Mutating a minibinder against a Fusobacteriales divergent AAA domain protein

The target is a divergent AAA domain protein from Fusobacteriales, possibly just one domain: MNNRIKFLVSSSENQYLERKSARIEPLDILKHLVAFANADGGSLVIGVEDNGEVTGFNTSKAHKIEEFKNISLVKLKDTPLLAKYEIFDVKNKNKEEDKILVISVEPVYDKVIKSYDNNVYF

Starting binder: SEFDDEDLEGLPPEERERVRRERLYRRLYELARRKKENHENGTLSPEERMQVRREIIRIVLALA

Here is the predicted structure of the unmutated complex.
């Protein structure tokens, strides 16, 4: 496991990195992305539990990786934030081939992002 | 303020929620200004940056 993946799946607390199970409702990731944009940036890792366990996208009740990407791309297309998407091949907790998704958001300094004022867009 | 507390206590739930959201947005706007000034001019200590970041995140999630 390379050092970047090792960092992404660690259980260590990091204010610039949030880890979420792929069982989370895809729409619920938007508030975390908006929070990072308003603060000073950050990354959201999907497929890793809070304790660092890699559950990926192949576990029971996981949403599909495309649902997270589609929610992010569609719901954020008209907002003034810049997101980067990375998919990594990993071994999950059952030692099976799986994936994790990383969504990285740059800070926005020129305005406050008000996603919940525009619930129709999120 | 002597009027703010009394006004909120007498408001219907919808109006209390509206005022809560307005106050949170006002605070968020203040923090965003401090964040921008720090980005441009380095005006915050490391501890202050962390406090501002934490409060911004808390407020955004509370508005969610």
């Amino acid at each position: 496991m390379n050092n970047r993946i090792k960092f992404l799946v660690s259980s260590s607390e990091n204010q610039y990195l949030e880890r979420k199970s792929a069982r989370i409702e895809p729409l619920d990731i938007l508030k975390h992305l908006v929070a990072f944009a308003n603060a000073d940036g950050g990354s959201l890792v999907i497929g890793v539990e809070d304790n660092g366990e890699v559950t990926g996208f192949n576990t029971s009740k996981a949403h599909k990786i495309e649902e997270f990407k589609n929610i992010s791309l569609v719901k954020l297309k008209d907002t003034p934030l810049l997101a980067k998407y990375e998919i990594f091949d990993v071994k999950n907790k059952n030692k099976e081939e799986d994936k994790i998704l990383v969504i990285s958001v740059e800070p926005v300094y020129d305005k406050v992002i008000k996603s919940y004022d525009n619930n129709v867009y999120f | 303020s002597e009027f703010d507390d009394e006004d909120l206590e007498g408001l219907p739930p919808e109006e209390r929620e509206r005022v809560r959201r307005e106050r949170l947005y006002r605070r968020l706007y203040e923090l965003a200004r401090r964040k921008k000034e720090n980005h441009e001019n380095g005006t915050l200590s490391p501890e202050e940056r962390m406090q501002v970041r934490r409060e911004i995140i808390r407020i955004v999630l509370a508005l969610a």

All structures and outcomes here are computed predictions, not lab measurements.

1. Y25H+L63Y changes binder Y25, which rests against target K114, and binder L63, which grazes target Y116. With both applied, binding is presumably much reduced, so the starting design remains the incumbent. Both new residues contact target F122, with Y63 making a backbone hydrogen bond, but this apparently fails to compensate for what is lost.

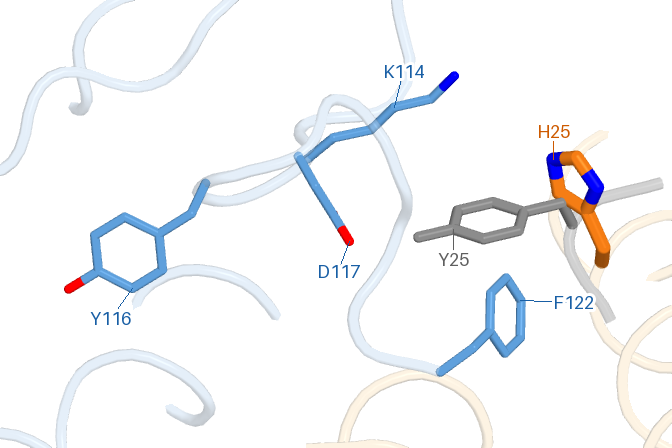
Y25H near target K114 and F122, with the old side chain gray, the new one orange and target residues blue. Throughout, dashed lines are the polar contacts of just the one model drawn; the text goes by what most predictions agree on, which may be fewer bonds.

2. M50T+R53E alters binder helix 3. M50 touches target Q15, while R53 hydrogen-bonds to the target backbone at Q15 and G41 and pairs with D40. If tested, this design should come out far behind the incumbent. T50 hardly reaches the target, and E53, despite bonding to target Y16, loses the backbone bonds and probably repels D40.

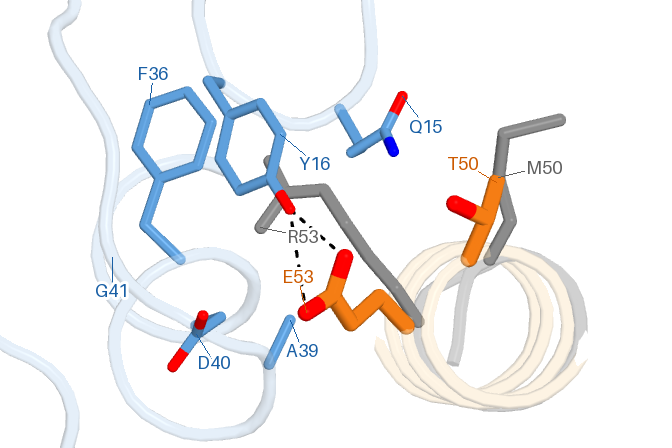
M50T+R53E beside target Q15, Y16 and D40.

3. I56L+L61D replaces binder I56, lying against target N38 and A39, and binder L61, against target K31. Its predicted affinity falls far behind the incumbent's. No reliable pose emerges, though exchanging a hydrophobic contact for aspartate, a poor helix former, is a plausible cost.

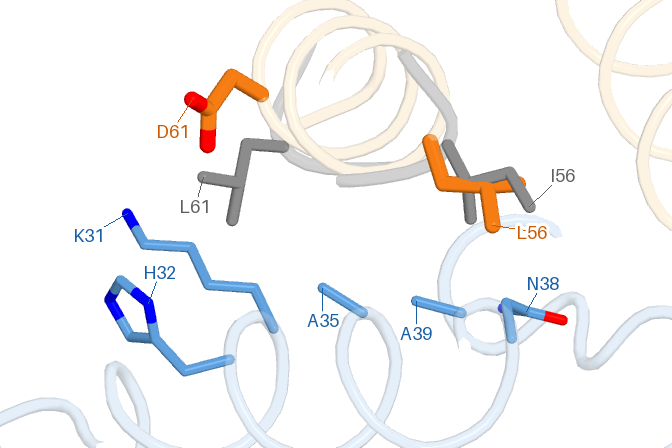
I56L+L61D overlaid on the earlier pose, near target K31, N38 and A39.

4. Y29P+R53W removes a helix 2 tyrosine touching target V112 and the arginine that bonds to the target backbone. With these applied, binding is presumably much weaker. The binder cannot be placed confidently. Proline may disrupt the helix, and tryptophan is unlikely to reproduce arginine's hydrogen bonds.

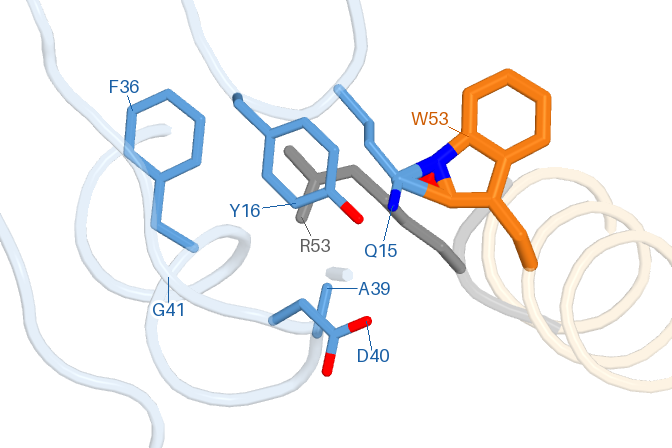
R53W among target Q15, Y16, D40 and G41.

5. V60A+A64S changes binder V60, seated on target V34, A35 and N38, and the terminal A64, against target K31 and Y116. In a test, it should trail the incumbent badly. The binding geometry is uncertain, but both mutations reduce the hydrophobic surface available to the target helix, which may explain the drop.

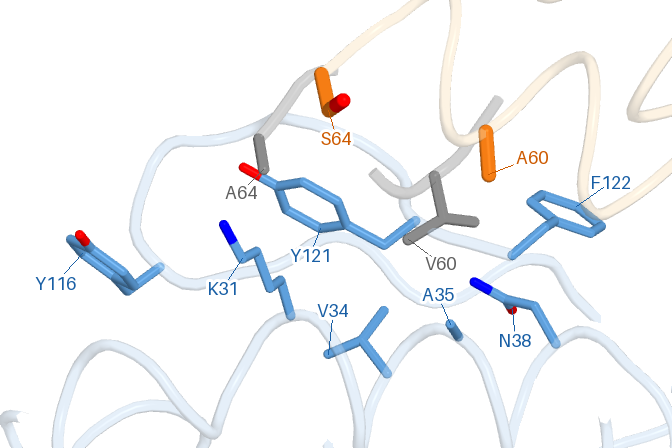
V60A+A64S near target K31, V34, N38 and Y116.

6. R49H+R54E replaces binder R49, salt-bridged to target D40, and binder R54, which skims target Q15. Computed affinity comes out far below the incumbent's. H49 hydrogen-bonds to target D40 and E54 stays peripheral, but neither binder position 49 nor R53 now forms a salt bridge. Less positive charge near that aspartate is a likely cause.

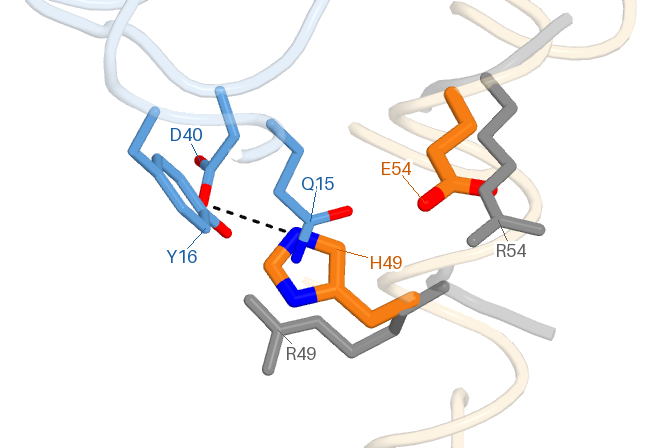
R49H+R54E with target Q15, Y16 and D40.

7. P12S+H39R changes a loop proline with no lasting target contact and a histidine lying against target Y109. With this pair, binding is presumably reduced. Binder R39 still meets that tyrosine and S12 remains uninvolved, so the contacts leave the loss unexplained.

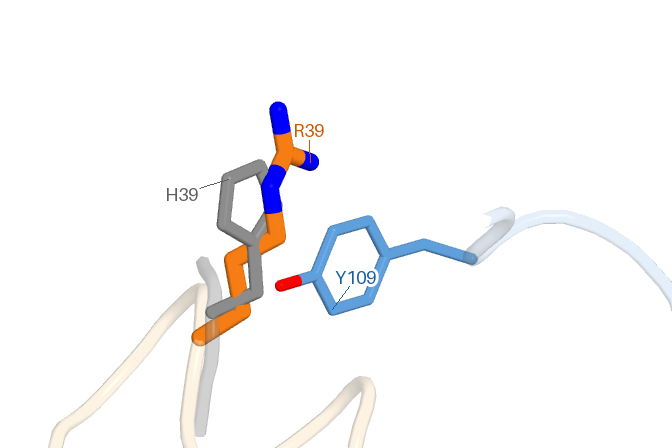
H39R beside target Y109.

8. K35Q+V60T alters binder K35, which bonds to the target backbone at N38, A39 and V108, and binder V60, on target V34, A35 and N38. If tested, it should come out ahead, and it becomes the incumbent. Q35 keeps the backbone bond to target N38, while T60 preserves valine's branched shape and adds a hydrogen bond to that same residue. Binder R53 trades its salt bridge for a backbone bond to target A39. Better-matched polar contacts probably help, although neither mutation can be credited alone.

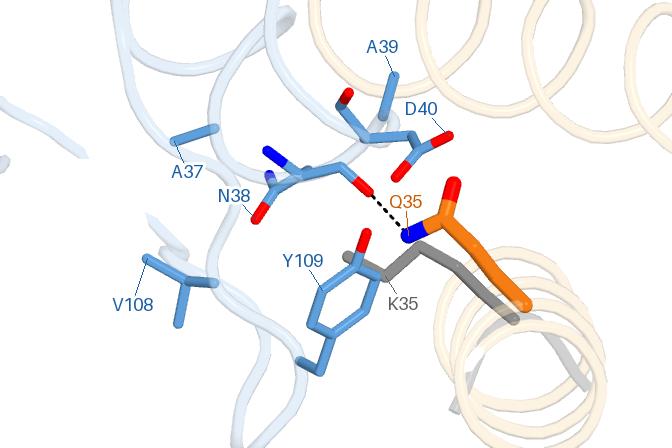
K35Q among target N38, A39, D40 and Y109.

9. R49K+R53F replaces two binder arginines: R49 engages target Y16 and D40, and R53 bonds to the target backbone at Q15, A39 and G41. Modelled affinity comes out behind the incumbent's. K49 retains the salt bridge, and F53 covers much of the same surface. The ring cannot donate those hydrogen bonds, so its packing may be only partial compensation.

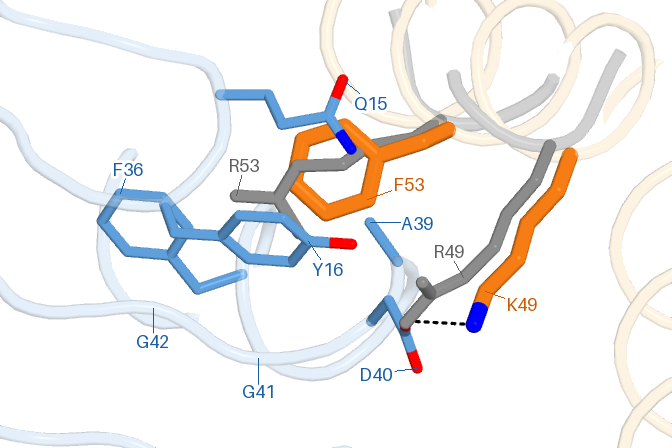
R49K+R53F near target Q15, Y16, A39 and D40.

10. I57W+L61Q changes binder I57, against target A35 and A39, and binder L61, against target K31, H32 and A35. With both in place, binding is expected to drop sharply. There is no dependable pose to inspect. Tryptophan may be too bulky here, and glutamine too polar.

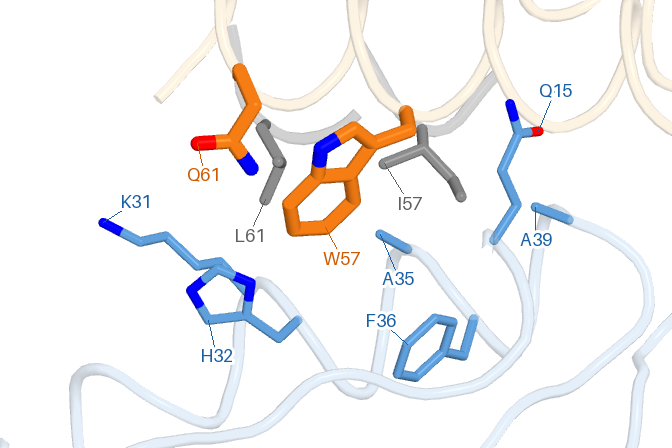
I57W+L61Q overlaid on the earlier pose, beside target K31, H32, A35 and A39.

11. K36E+R53Y reverses the charge of a lysine resting on target Y109 and replaces the backbone-binding arginine. Put to the test, it should finish far behind the incumbent. The complex is too uncertain to read, though losing arginine's hydrogen bond donors is a reasonable suspect.

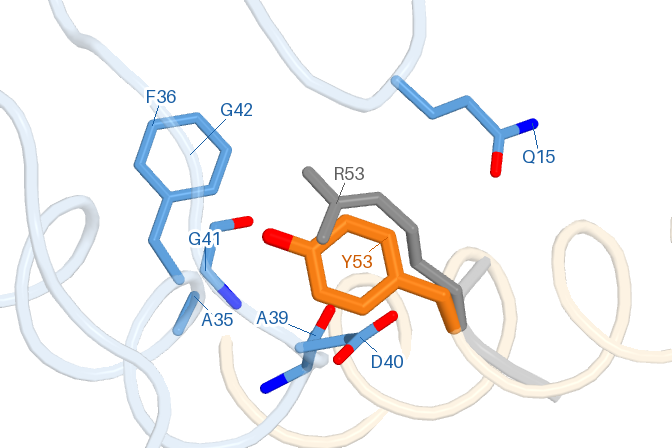
R53Y overlaid on the earlier pose, near target Q15, A39 and G41.

12. L28H+I57V changes binder L28, touching target V112, and binder I57, spanning target A35 and A39. Predicted affinity lands far below the incumbent's. H28 keeps its neighbor and adds target N38, but the shorter V57 loses target A39. Looser packing and a polar ring on a hydrophobic spot could both contribute.

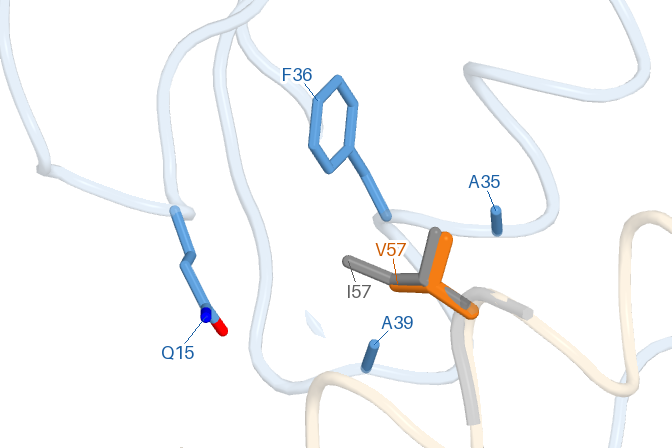
I57V beside target A35, F36 and A39.

13. A32V+K36H replaces an alanine just brushing target V112 and the lysine on target Y109. With these mutations, binding is presumably much reduced. Binder V32 now sits against the target valine and H36 retains the tyrosine contact, so the contacts offer no clear explanation.

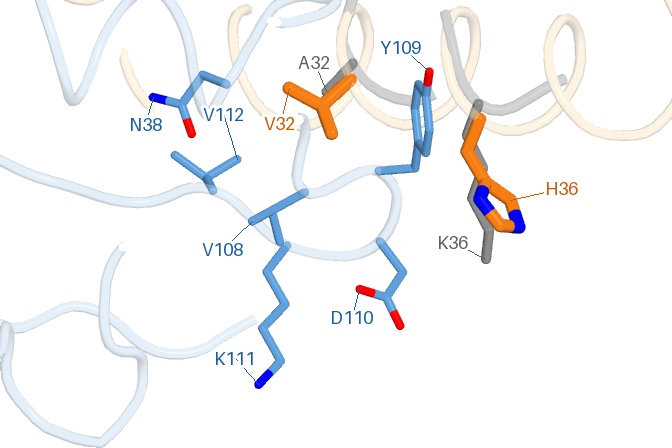
A32V+K36H near target Y109 and V112.

14. R49K+A64L changes the arginine engaging target Y16 and D40 and the terminal alanine touching target K31. If tested, it should beat the incumbent, so both mutations carry forward. K49 keeps the salt bridge, L64 reaches target K31, V34 and Y116, and binder I57 picks up target F36. The leucine's broader hydrophobic contact is a plausible reason, although it is never tried alone.

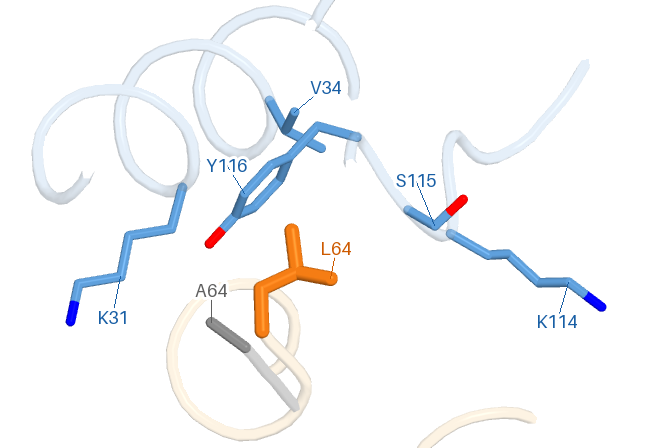
A64L among target K31, V34 and Y116.

15. T60L+L64M replaces that leucine along with binder T60, which rests on target V34 and A35 and bonds to N38. Its computed affinity falls far short of the incumbent's. The binder adopts a different pose, with L60 on target F122 and M64 lacking a stable contact. Leucine may not fit the threonine's site, and its side chain cannot hydrogen-bond.

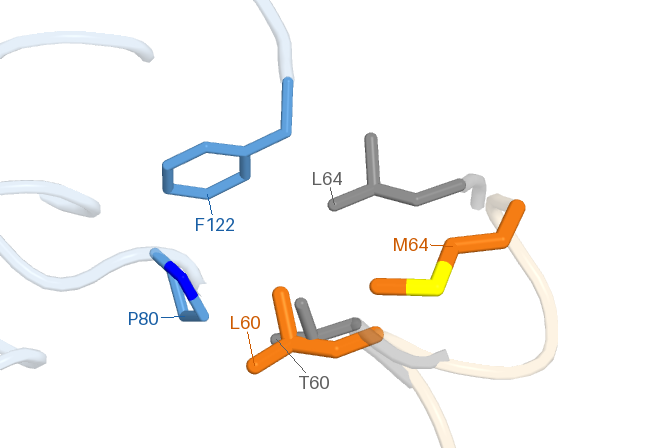
T60L+L64M near target P80 and F122, with the old binder overlaid on the new pose.

16. L28W+K49A changes the leucine on target V112 and the lysine paired with target D40. With both applied, binding is presumably weakened. Binder W28 extends its contact to target K114, while A49 loses touch with the target. The missing salt bridge may outweigh the added packing.

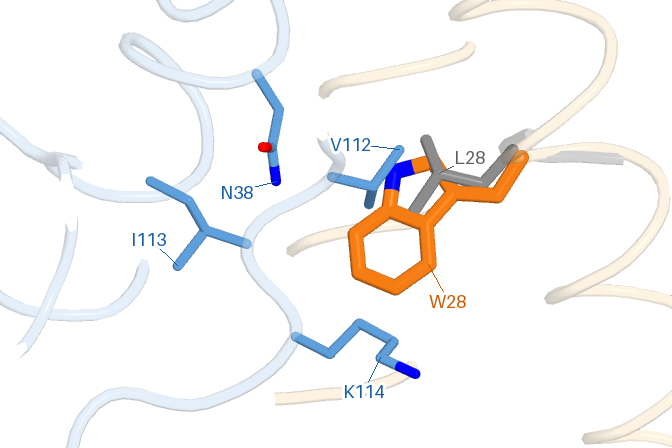
L28W beside target V112 and K114.

17. H39R+I57F alters binder H39, on target Y109, and binder I57, on target A35, F36 and A39. In a test, it should lag far behind the incumbent. Both positions keep their partners, and F57 adds target E18, but binder Q35 loses its backbone bonds to target N38 and D40. The larger ring may shift the binder enough to break them.

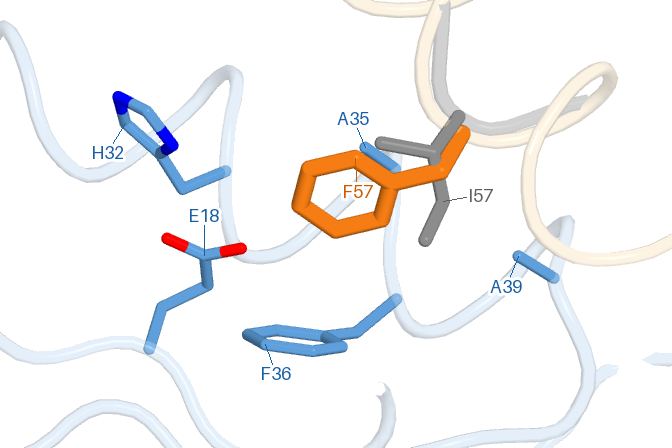
I57F among target E18, A35, F36 and A39.

18. R53E+L64F replaces the arginine bonded to target Q15, A39 and G41 and the leucine against target K31, V34 and Y116. Predicted affinity comes out far behind the incumbent's. No trustworthy pose results. As in design 2, glutamate probably sacrifices backbone bonds while bringing negative charge near target D40.

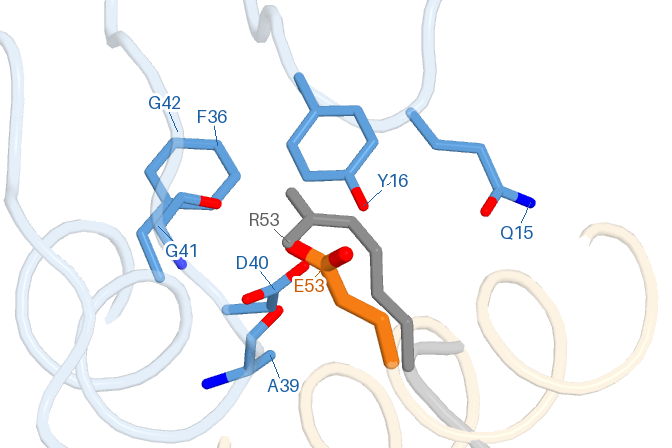
R53E overlaid on the earlier pose, near target Q15, D40 and G41.

19. A32L+R53I changes the alanine grazing target V112 and the same backbone-binding arginine. With these applied, binding is presumably far weaker. L32 reaches target N38 and V112, but binder L28 loses its contact with that valine, suggesting crowding. I53 touches target Q15 and D40 without the arginine's hydrogen bonds, probably a further cost.

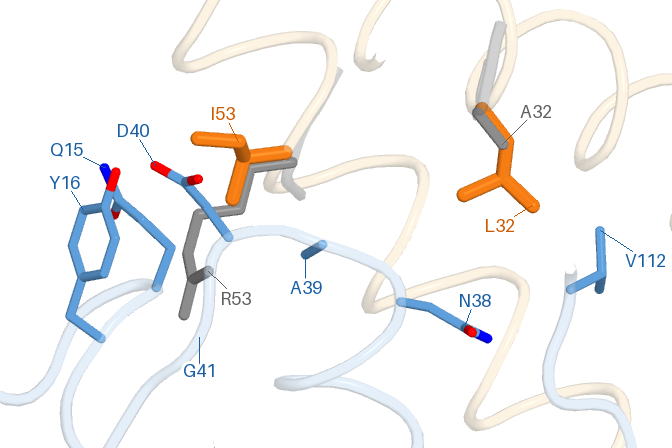
A32L+R53I near target Q15, N38, D40 and V112.

The best overall is design 14, carrying K35Q+R49K+V60T+A64L, with a confidently modelled interface and far better predicted binding than the start: SEFDDEDLEGLPPEERERVRRERLYRRLYELARRQKENHENGTLSPEEKMQVRREIIRITLALL

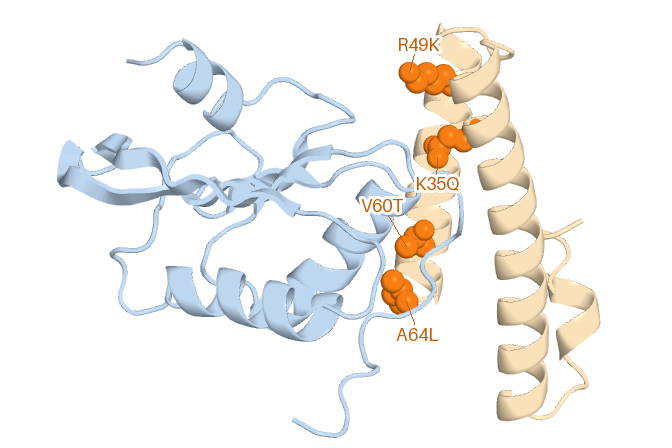
The final complex, with the target pale blue, the binder pale orange and the mutated side chains as orange spheres.

The predictions favor a binder that combines hydrogen bonds around target N38 to G41 with closely fitted packing along the adjoining target helix. On the binder, the polar set is R53 and Q35 for the target backbone, a positive residue at 49 for target D40, and a small, branched T60 for target N38. Aliphatic binder residues at 56, 57, 61 and 64 cover the target from K31 to A39, with leucine favored at the terminus. On binder helix 2, Y25, L28 and Y29 cover target V112 and K114, while binder K36 and H39 rest on target Y109.

Because the mutations come in pairs, individual preferences remain inferences. Still, the predictions disfavor every design that replaces binder R53, removes the charge at 49, enlarges A32, resizes I57, makes L61 polar or introduces an acidic residue at or near the interface.